# Side-chain changes in an antibody Fv modelled against a molybdopterin synthase sulfur carrier subunit

The starting design is an antibody Fv modelled with its heavy chain covering most of the contact site on a bacterial molybdopterin synthase sulfur carrier subunit. All structures and binding outcomes here come from computation, not measurement. Numbering runs sequentially along each chain rather than following an antibody scheme.

Target: MTRILYFGRVAEKLGTEGALELPAEGLTVREIRRRLADQDEVAADALIRSDVRASVDQVIAGEDALARPDQEIAFFSIFSGG

Starting design: VH: QVQLVQSGAEVKKPGSSVKVSCKASGYTFIVSPTHWVRQAPGQGLEWIGYIMGIANHIEYNQKFKDKATITADESTNTAYMELSSLRSEDTAVYYCARFRRSSAYWGQGTLVTVSS VL: DIQMTQSPSTLSASVGDRVTITCSASSSVVWLHWYQQKPGKAPKLLIYTISNLASGVPARFSGSGSGTEFTLTISSLQPDDFATYYCHQSSALPWTFGQGTKVEVK

Computed backbone of the complex, before any changes:
């Protein structure tokens, strides 16, 4: 199982951590989000939002970025200050 | 490359407050949590909390919730921790830190001394 | 809160000795790490996630354990190894450290 970190409003709904089994070659951020969202309706509501972005190894990652089991993977709501 | 540089030592009177700064460089500051850890003289390490700037997400150790206020300034890549209502038992070295899965980066520490 | 208890608190040893430090958690942890600290310096990561050596850490350091019981071992103590060692759990908030084990010259 691969550790998934949550921050912001995502963490308010899901807690600070989640988990997902990843293949050794990894999955895209898009696929990871989809699989986490499929775990239940609370996860879907928390993760399928335009203000929820991802990071891989503490670098902002787009939907097509690859993430592997040995990397740090996070999802977080972007705080809009303007 | 990765650096966390903290503000200098402070000597404070009981009842006052202090704000410690932690300037980050060499990495994407706002998507990396900045943690605060303290060490009282001759004592061990205590985790205070962290801020994840892009999410405006702050977590506190409950022990320090009414003592510490953690903030960040994205424009200067600087995290802050303010300690309020200082007492002699708040005397400690305060560290900021960045933790990753296989590495950890610490600031040099800021000694805060609270004496009358 | 997950309490981390190290044993012993202080250990006297000679260069060449095998040193063993234990860390007990009040509940099961997965993300357990070891740090070395010398006077006046910030802690330095030695072992992450129970048994993995951090970059640049000598092979004489090793970590083991699972659940609630963990061990840091120095197979043959060197002069650079006299320091204080802390275990650290990042499995649950608040993150907690053991109280430390000072390894000092005999």
């Amino acid at each position: 199982m691969t550790r998934i970190l949550y921050f912001g409003r995502v963490a308010e709904k899901l807690g600070t951590e989640g988990a997902l089994e990843l293949p050794a070659e990894g999955l895209t951020v898009r696929e990871i989000r989809r699989r986490l969202a499929d775990q239940d309706e609370v996860a879907a509501d928390a993760l399928i939002r335009s203000d929820v972005r991802a990071s891989v190894d503490q670098v902002i990652a787009g939907e097509d970025a690859l993430a592997r089991p040995d990397q740090e993977i996070a999802f977080f709501s972007i705080f809009s200050g303007g | 490359q990765v650096q966390l540089v903290q503000s200098g030592a402070e000597v404070k009177k009981p009842g006052s407050s202090v704000k410690v700064s932690c300037k980050a460089s060499g990495y994407t500051f706002i998507v990396s949590p900045t943690h605060w850890v303290r060490q009282a003289p001759g004592q061990g390490l205590e985790w205070i909390g962290y801020i994840m700037g892009i999410a405006n997400h702050i977590e506190y150790n409950q022990k320090f919730k009414d003592k510490a206020t953690i903030t960040a300034d994205e424009s200067t890549n600087t995290a802050y921790m303010e300690l309020s209502s200082l007492r002699s038992e708040d005397t400690a070295v305060y560290y900021c830190a960045r933790f990753r899965r296989s590495s950890a980066y610490w600031g040099q520490g800021t000694l805060v001394t609270v004496s009358s | 809160d997950i309490q981390m208890t190290q044993s012993p608190s202080t250990l006297s040893a000679s260069v060449g000795d095998r040193v063993t430090i234990t860390c007990s958690a009040s509940s099961s942890v997965v993300w357990l790490h070891w740090y070395q600290q010398k006077p006046g310096k910030a802690p330095k990561l030695l072992i992450y996630t129970i048994s993995n050596l951090a970059s640049g850490v000598p092979a004489r350091f090793s970590g083991s354990g699972s659940g609630t019981e963990f061990t840091l071992t120095i197979s043959s103590l060197q002069p650079d190894d006299f320091a204080t060692y802390y275990c650290h759990q990042s499995s649950a908030l608040p993150w907690t450290f053991g109280q430390g084990t000072k390894v000092e010259v005999k």

Heavy-chain loop H2 lies against target F7, G8, F76, I78 and F79, a largely hydrophobic surface. Loops H1 and H3 converge on target Q58, with H3 also reaching D57 and D70. Light-chain loops L1 and L3 meet target R3. Each mutant is compared with the working design, the best so far.

## 1. Changes in H1, H2 and L3

The first mutant combines heavy-chain V31G/P33E/N56Y with light-chain L93F. Beforehand, V31 rests against target Q58 and I60, P33 against F7 and N56 against F79, while L93 grazes T16. Introducing these changes brings a steep decline in predicted binding, and they are discarded. No reliable pose emerges. Removing the valine side chain and placing a charge beside target F7 could both disrupt packing.

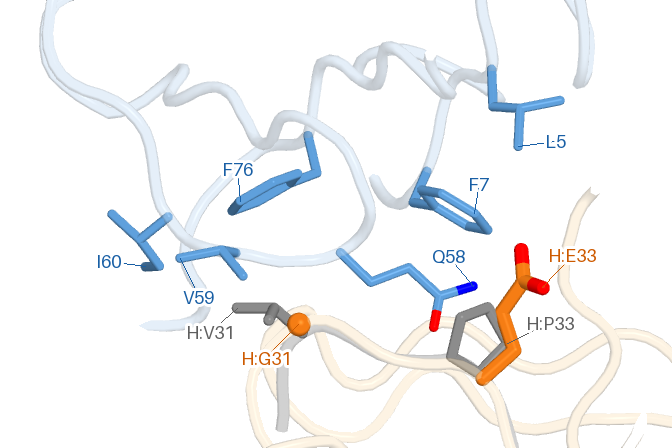
Heavy-chain V31G/P33E overlaid on the earlier pose near target F7, Q58 and I60, with old side chains gray, new ones orange and target residues blue. Throughout, dashed lines are the polar contacts of just the one model drawn; the text goes by what most predictions agree on, which may be fewer bonds.

## 2. A change in H3

Heavy-chain R100K replaces an arginine that hydrogen-bonds to the backbone of target D57 and lies against Q58. The modelled complex is tighter, and this becomes the working design. Lysine keeps the Q58 contact but loses the hydrogen bond, so the contacts do not explain the gain. The site may accommodate arginine's broad guanidinium group poorly.

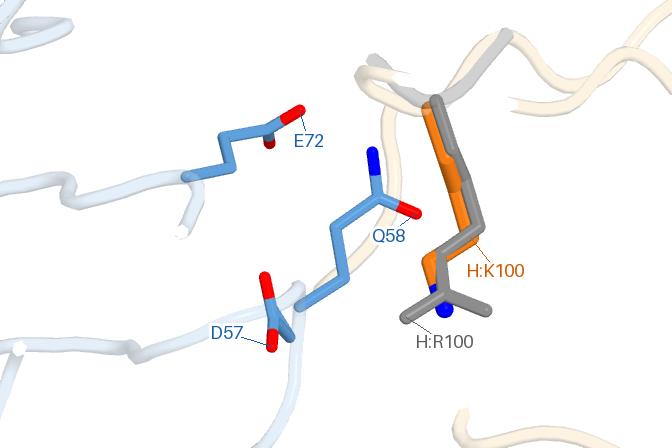
Heavy-chain R100K beside target D57, Q58 and E72.

## 3. Changes in H2 and L1

Heavy-chain G53A alters a residue with no stable target contact, and light-chain W31Y alters one lying against target R3. This mutant is predicted to be better able to bind, and both changes are kept. A53 still makes no lasting contact, and Y31 still meets R3. Alanine might stiffen H2, or the smaller ring might fit the arginine better, but the effects cannot be separated.

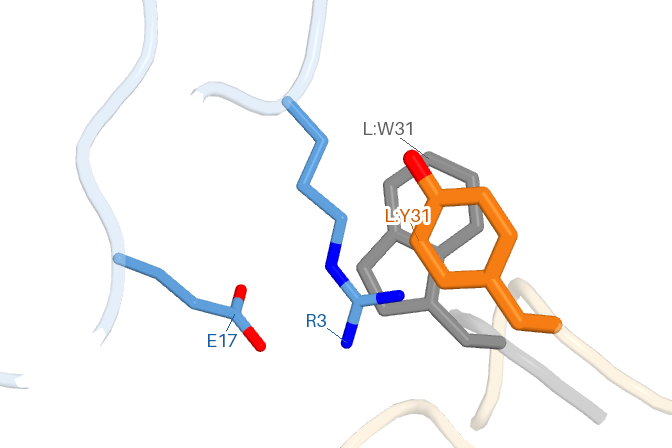
Light-chain W31Y near target R3 and E17.

## 4. Changes in H3 and L1

Heavy-chain K100G removes a side chain that now only brushes target D57, Q58 and E72, while light-chain Y31W restores tryptophan opposite R3. The pair amounts to a major downgrade in predicted binding and is dropped. The pose becomes uncertain. Since earlier designs tolerate W31, suspicion falls on glycine, which may leave H3 too flexible.

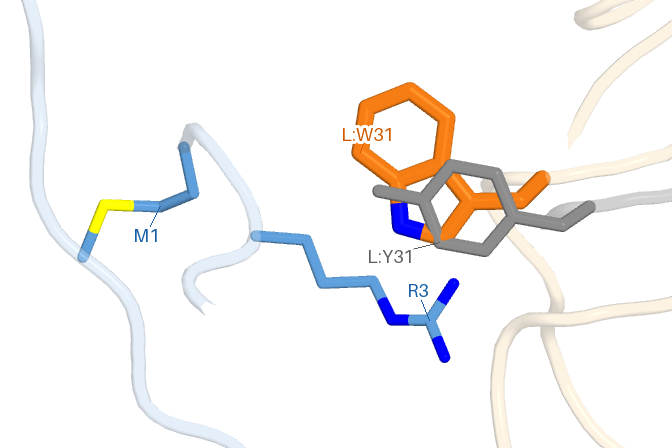
Light-chain Y31W near target M1 and R3.

## 5. Changes in H1, H2, H3 and L3

Next come heavy-chain T28D/N56G/R101H and light-chain S90D. T28 skims target Q58, N56 lies against F79, and R101 contacts D70 and hydrogen-bonds to its backbone. The backbone of S90 bonds to target R3. Once these changes are adopted, the Fv is expected to bind more tightly, so all are carried forward.

D90 keeps the backbone bond and adds a salt bridge to target R3, a plausible but unisolated source of the gain. H101 instead contacts target E72, with a backbone hydrogen bond, and heavy-chain K100 settles against D57 and Q58. D28 and G56 touch the target only lightly.

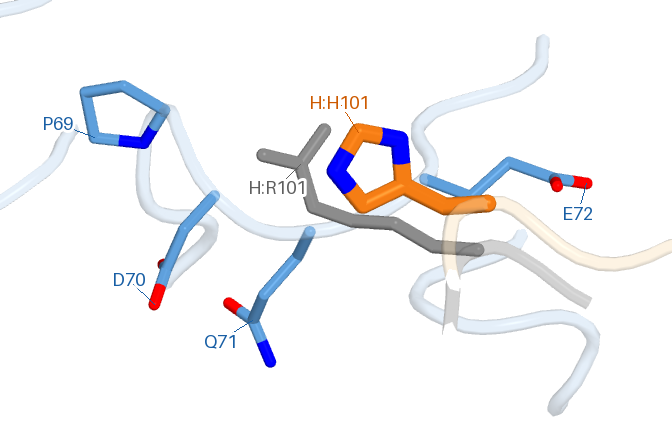
Heavy-chain R101H beside target P69, D70, Q71 and E72.

## 6. Changes in H2, H3 and L3

Heavy-chain G56N/K100R/S102D accompanies light-chain D90S. G56 grazes target F79, K100 lies against D57 and Q58, S102 has no stable contact, and D90 pairs with R3. The result is a decline in predicted binding, and the working design stands.

R100 forms a salt bridge with target D57, but the bridge to R3 disappears, and neither N56 nor D102 holds a contact. Backbone bonds from heavy-chain I54 to target F79 and from H101 to E72 also vanish. These losses probably outweigh the new charge pair.

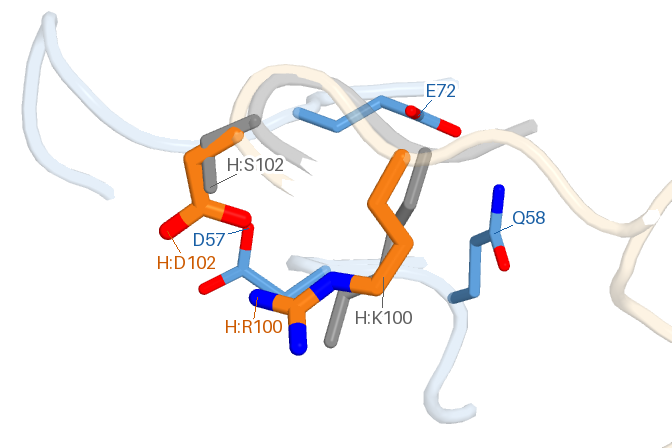
Heavy-chain K100R/S102D near target D57, Q58 and E72.

## 7. Changes in H3

Heavy-chain K100L/H101R replaces the lysine against target D57 and Q58 and the histidine at E72. The computed complex is tighter, and both changes enter the working design. Leucine retains both of lysine's contacts, suggesting that fit matters more than charge there. R101 keeps the backbone bond to target E72, contacts D70 and Q71, and hydrogen-bonds to the D70 backbone. Its length and charge seem suited to this acidic loop.

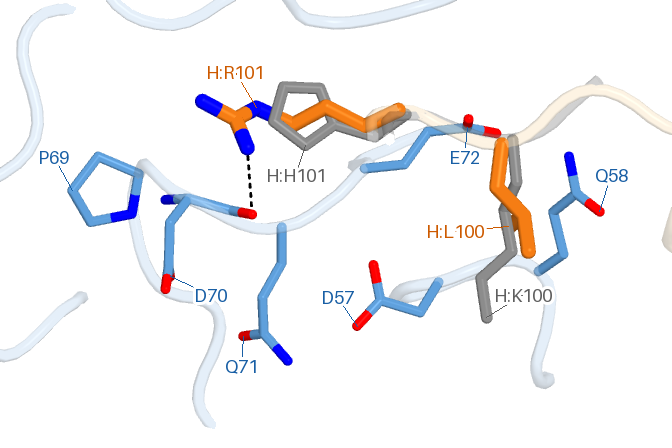
Heavy-chain K100L/H101R with target D57, Q58 and P69 to E72.

## 8. Changes in H1, H2, L1 and L3

This mutant carries heavy-chain D28N/I54D and light-chain Y31W/D90G. D28 brushes target Q58 and I60, while I54 nestles against F76 and I78 and bonds backbone to backbone with F79. Y31 and D90 both engage target R3. The mutant is predicted to be much less able to bind and is set aside. No dependable pose remains. Aspartate on a hydrophobic patch and removal of the salt-bridge partner are both plausible causes.

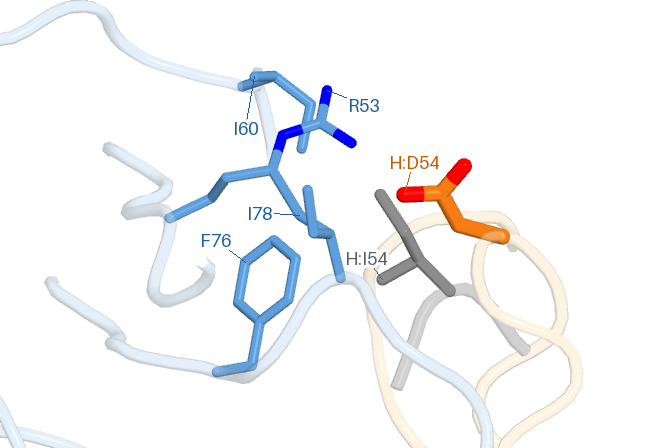
Heavy-chain I54D near target R53, I60, F76 and I78.

## 9. Changes across the heavy-chain loops

In heavy-chain S32M/Y50F/F99D/R101P, the replaced S32 and the F99 backbone hydrogen-bond to target Q58, Y50 meets F7, and R101 spans D70 to E72. Together the changes are a severe downgrade to modelled binding, and none is kept. The model cannot place the Fv with confidence. Methionine lacks serine's hydroxyl and proline lacks a backbone NH, so polar anchors may fail in several places.

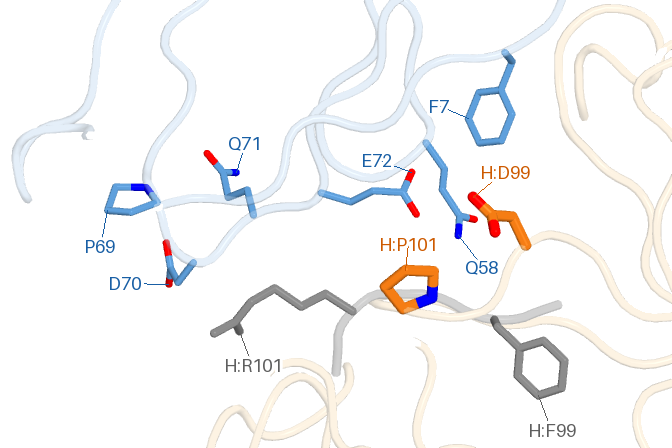
Heavy-chain F99D/R101P near target F7, Q58 and P69 to E72.

## 10. Changes in H2 and L1

Heavy-chain I54R replaces the isoleucine on target F76 and I78, and light-chain Y31E replaces the ring against R3. The Fv is now expected to bind far more loosely, so the working design is unchanged. Again there is no trustworthy pose, although glutamate might in principle pair with target R3. Mutants with either charge at heavy-chain 54 fare badly, suggesting a hydrophobic requirement, though neither tests that position alone.

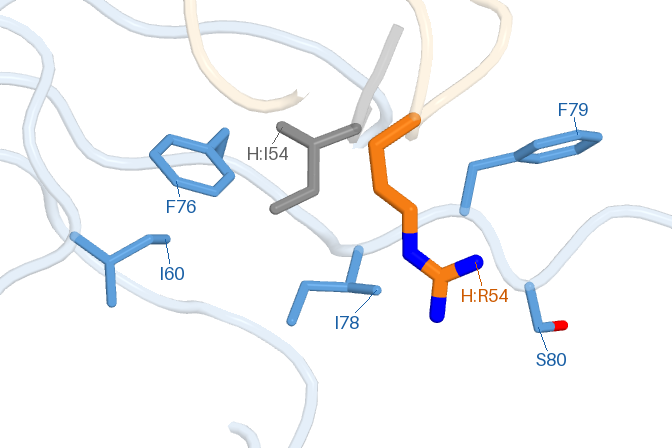
Heavy-chain I54R overlaid on the earlier pose near target F76, I78 and F79.

## 11. Changes in H2 and H3

Heavy-chain G56N/L100R restores starting residues where glycine skims target F79 and leucine contacts D57 and Q58. Predicted binding falls sharply, and the mutant is dropped. N56 regains its contact with target F79, while R100 meets Q58 and hydrogen-bonds to the D57 backbone. These contacts do not account for the fall, but it agrees with mutant 2, where replacing this arginine alone is favorable.

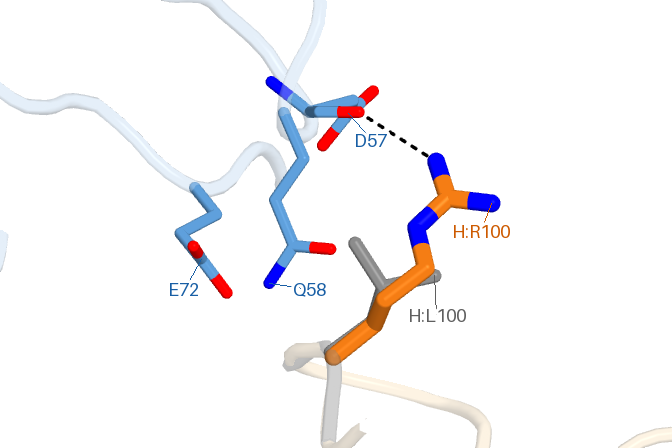
Heavy-chain L100R beside target D57, Q58 and E72.

## 12. Changes in H2 and L1

Heavy-chain H57Q and light-chain Y31Q each exchange a ring for an amide. H57 contacts target F7 and G8 and hydrogen-bonds to the G8 backbone, while Y31 lies against R3. The modelled complex is weaker, and neither change is retained.

The glutamines preserve these contacts, and light-chain L93 gains one with target T16. However, heavy-chain A55 leaves target F7 and L100 leaves D57. Rigid rings may seat the interface better than flexible amides.

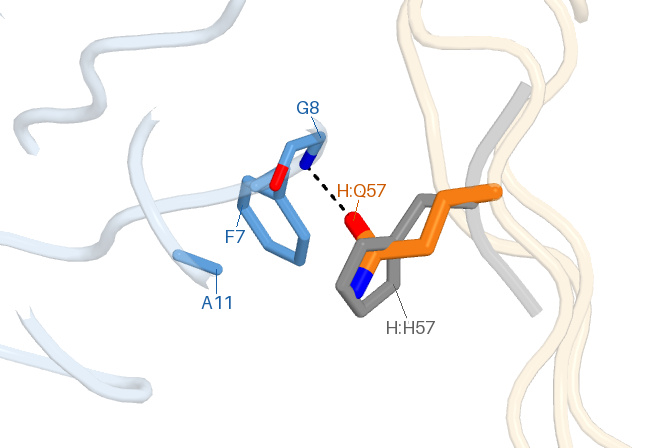
Heavy-chain H57Q near target F7, G8 and A11.

## 13. Changes in H1 and L3

Heavy-chain P33V alters the proline against target F7, and light-chain L93K alters the leucine grazing T16. The mutant is predicted to be less able to bind and is not pursued.

V33 keeps the F7 contact and adds a backbone hydrogen bond to target Q58, while K93 bonds to T16. Yet heavy-chain V31 and R98 lose their hold on Q58, and R101 shifts its bond from the target D70 backbone to that of P69. The new bonds apparently do not repay this rearrangement.

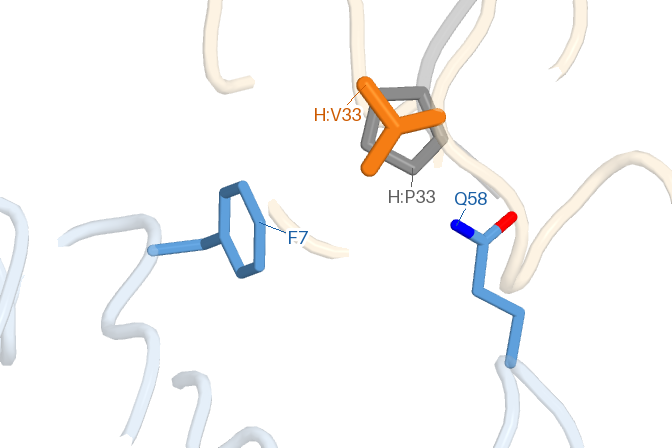
Heavy-chain P33V beside target F7 and Q58.

## 14. Changes in H1, H3, L1 and L3

Heavy-chain S32G/L100I is combined with light-chain Y31L/D90G. S32 hydrogen-bonds to target Q58, L100 contacts D57 and Q58, and Y31 and D90 hold R3. This is a large downgrade in computed binding, and the working design stays.

Both glycines forfeit the polar bonds at their positions. L31 still meets target R3, but I100 retains only Q58, and heavy-chain R101 loses its backbone bond to E72. Extra packing by heavy-chain V31 on target V59 and R98 on Q58 seems insufficient compensation.

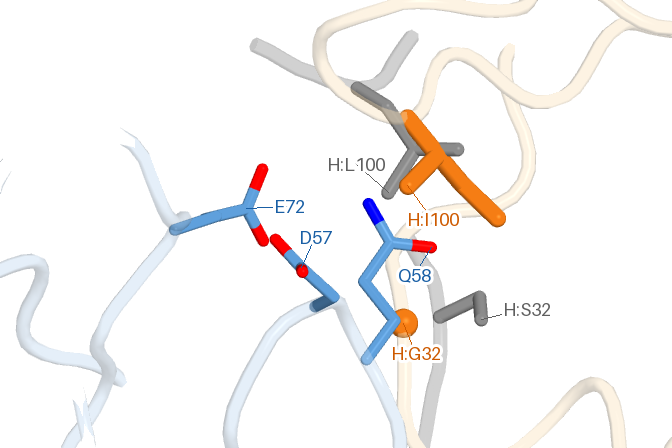
Heavy-chain S32G/L100I near target D57, Q58 and E72.

## 15. Changes in H1 and H3

Heavy-chain V31I/R101S enlarges the residue against target Q58 and I60 and shortens the one spanning D70 to E72. The Fv is expected to bind more loosely, and the changes are discarded. I31 adds a contact with target V59, but S101 only brushes Q71 and E72, and heavy-chain L100 loses D57. Serine is probably too short to engage the acidic loop.

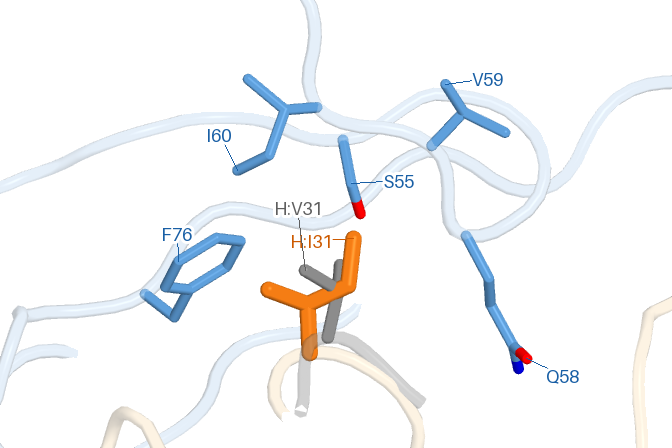
Heavy-chain V31I near target Q58, V59 and I60.

## What the target favors

The best design is mutant 7, which carries heavy-chain T28D/G53A/N56G/R100L and light-chain W31Y/S90D relative to the start. Its predicted binding is far better than that of the starting design, and its interface is modelled with confidence.

Final design: VH: QVQLVQSGAEVKKPGSSVKVSCKASGYDFIVSPTHWVRQAPGQGLEWIGYIMAIAGHIEYNQKFKDKATITADESTNTAYMELSSLRSEDTAVYYCARFLRSSAYWGQGTLVTVSS VL: DIQMTQSPSTLSASVGDRVTITCSASSSVVYLHWYQQKPGKAPKLLIYTISNLASGVPARFSGSGSGTEFTLTISSLQPDDFATYYCHQDSALPWTFGQGTKVEVK

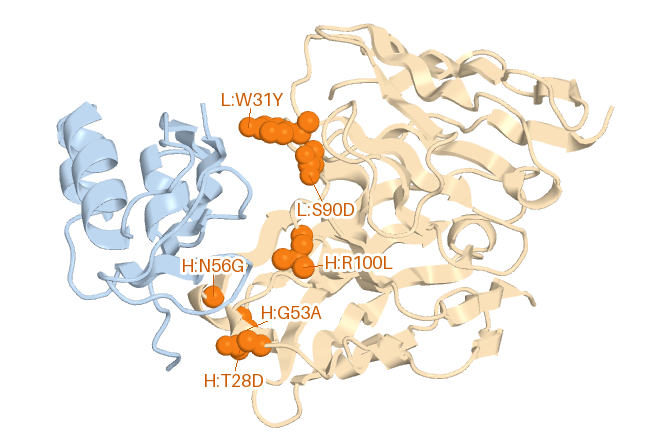
The final complex, with the target pale blue, the Fv pale orange and side chains differing from the start as orange spheres.

Because most mutants combine changes, individual preferences remain inferences. The predictions favor covering target F7, F76 and I78 with nonpolar or aromatic side chains, supplied by heavy-chain P33, Y50, M52, I54, A55 and H57, while preserving the backbone bonds to target G8 and F79. Around target Q58, they favor hydrogen bonds from heavy-chain S32, R98 and the F99 backbone, flanked by nonpolar V31 and L100. Target D70 to E72 appears to suit a long, basic residue at heavy-chain 101, and target R3 an aromatic ring at light-chain 31 with aspartate at 90.

The predictions disfavor charge at heavy-chain 33 or 54, arginine or glycine at heavy-chain 100, serine or proline at heavy-chain 101, and added contacts that come at the cost of the established bonds to target Q58 and R3.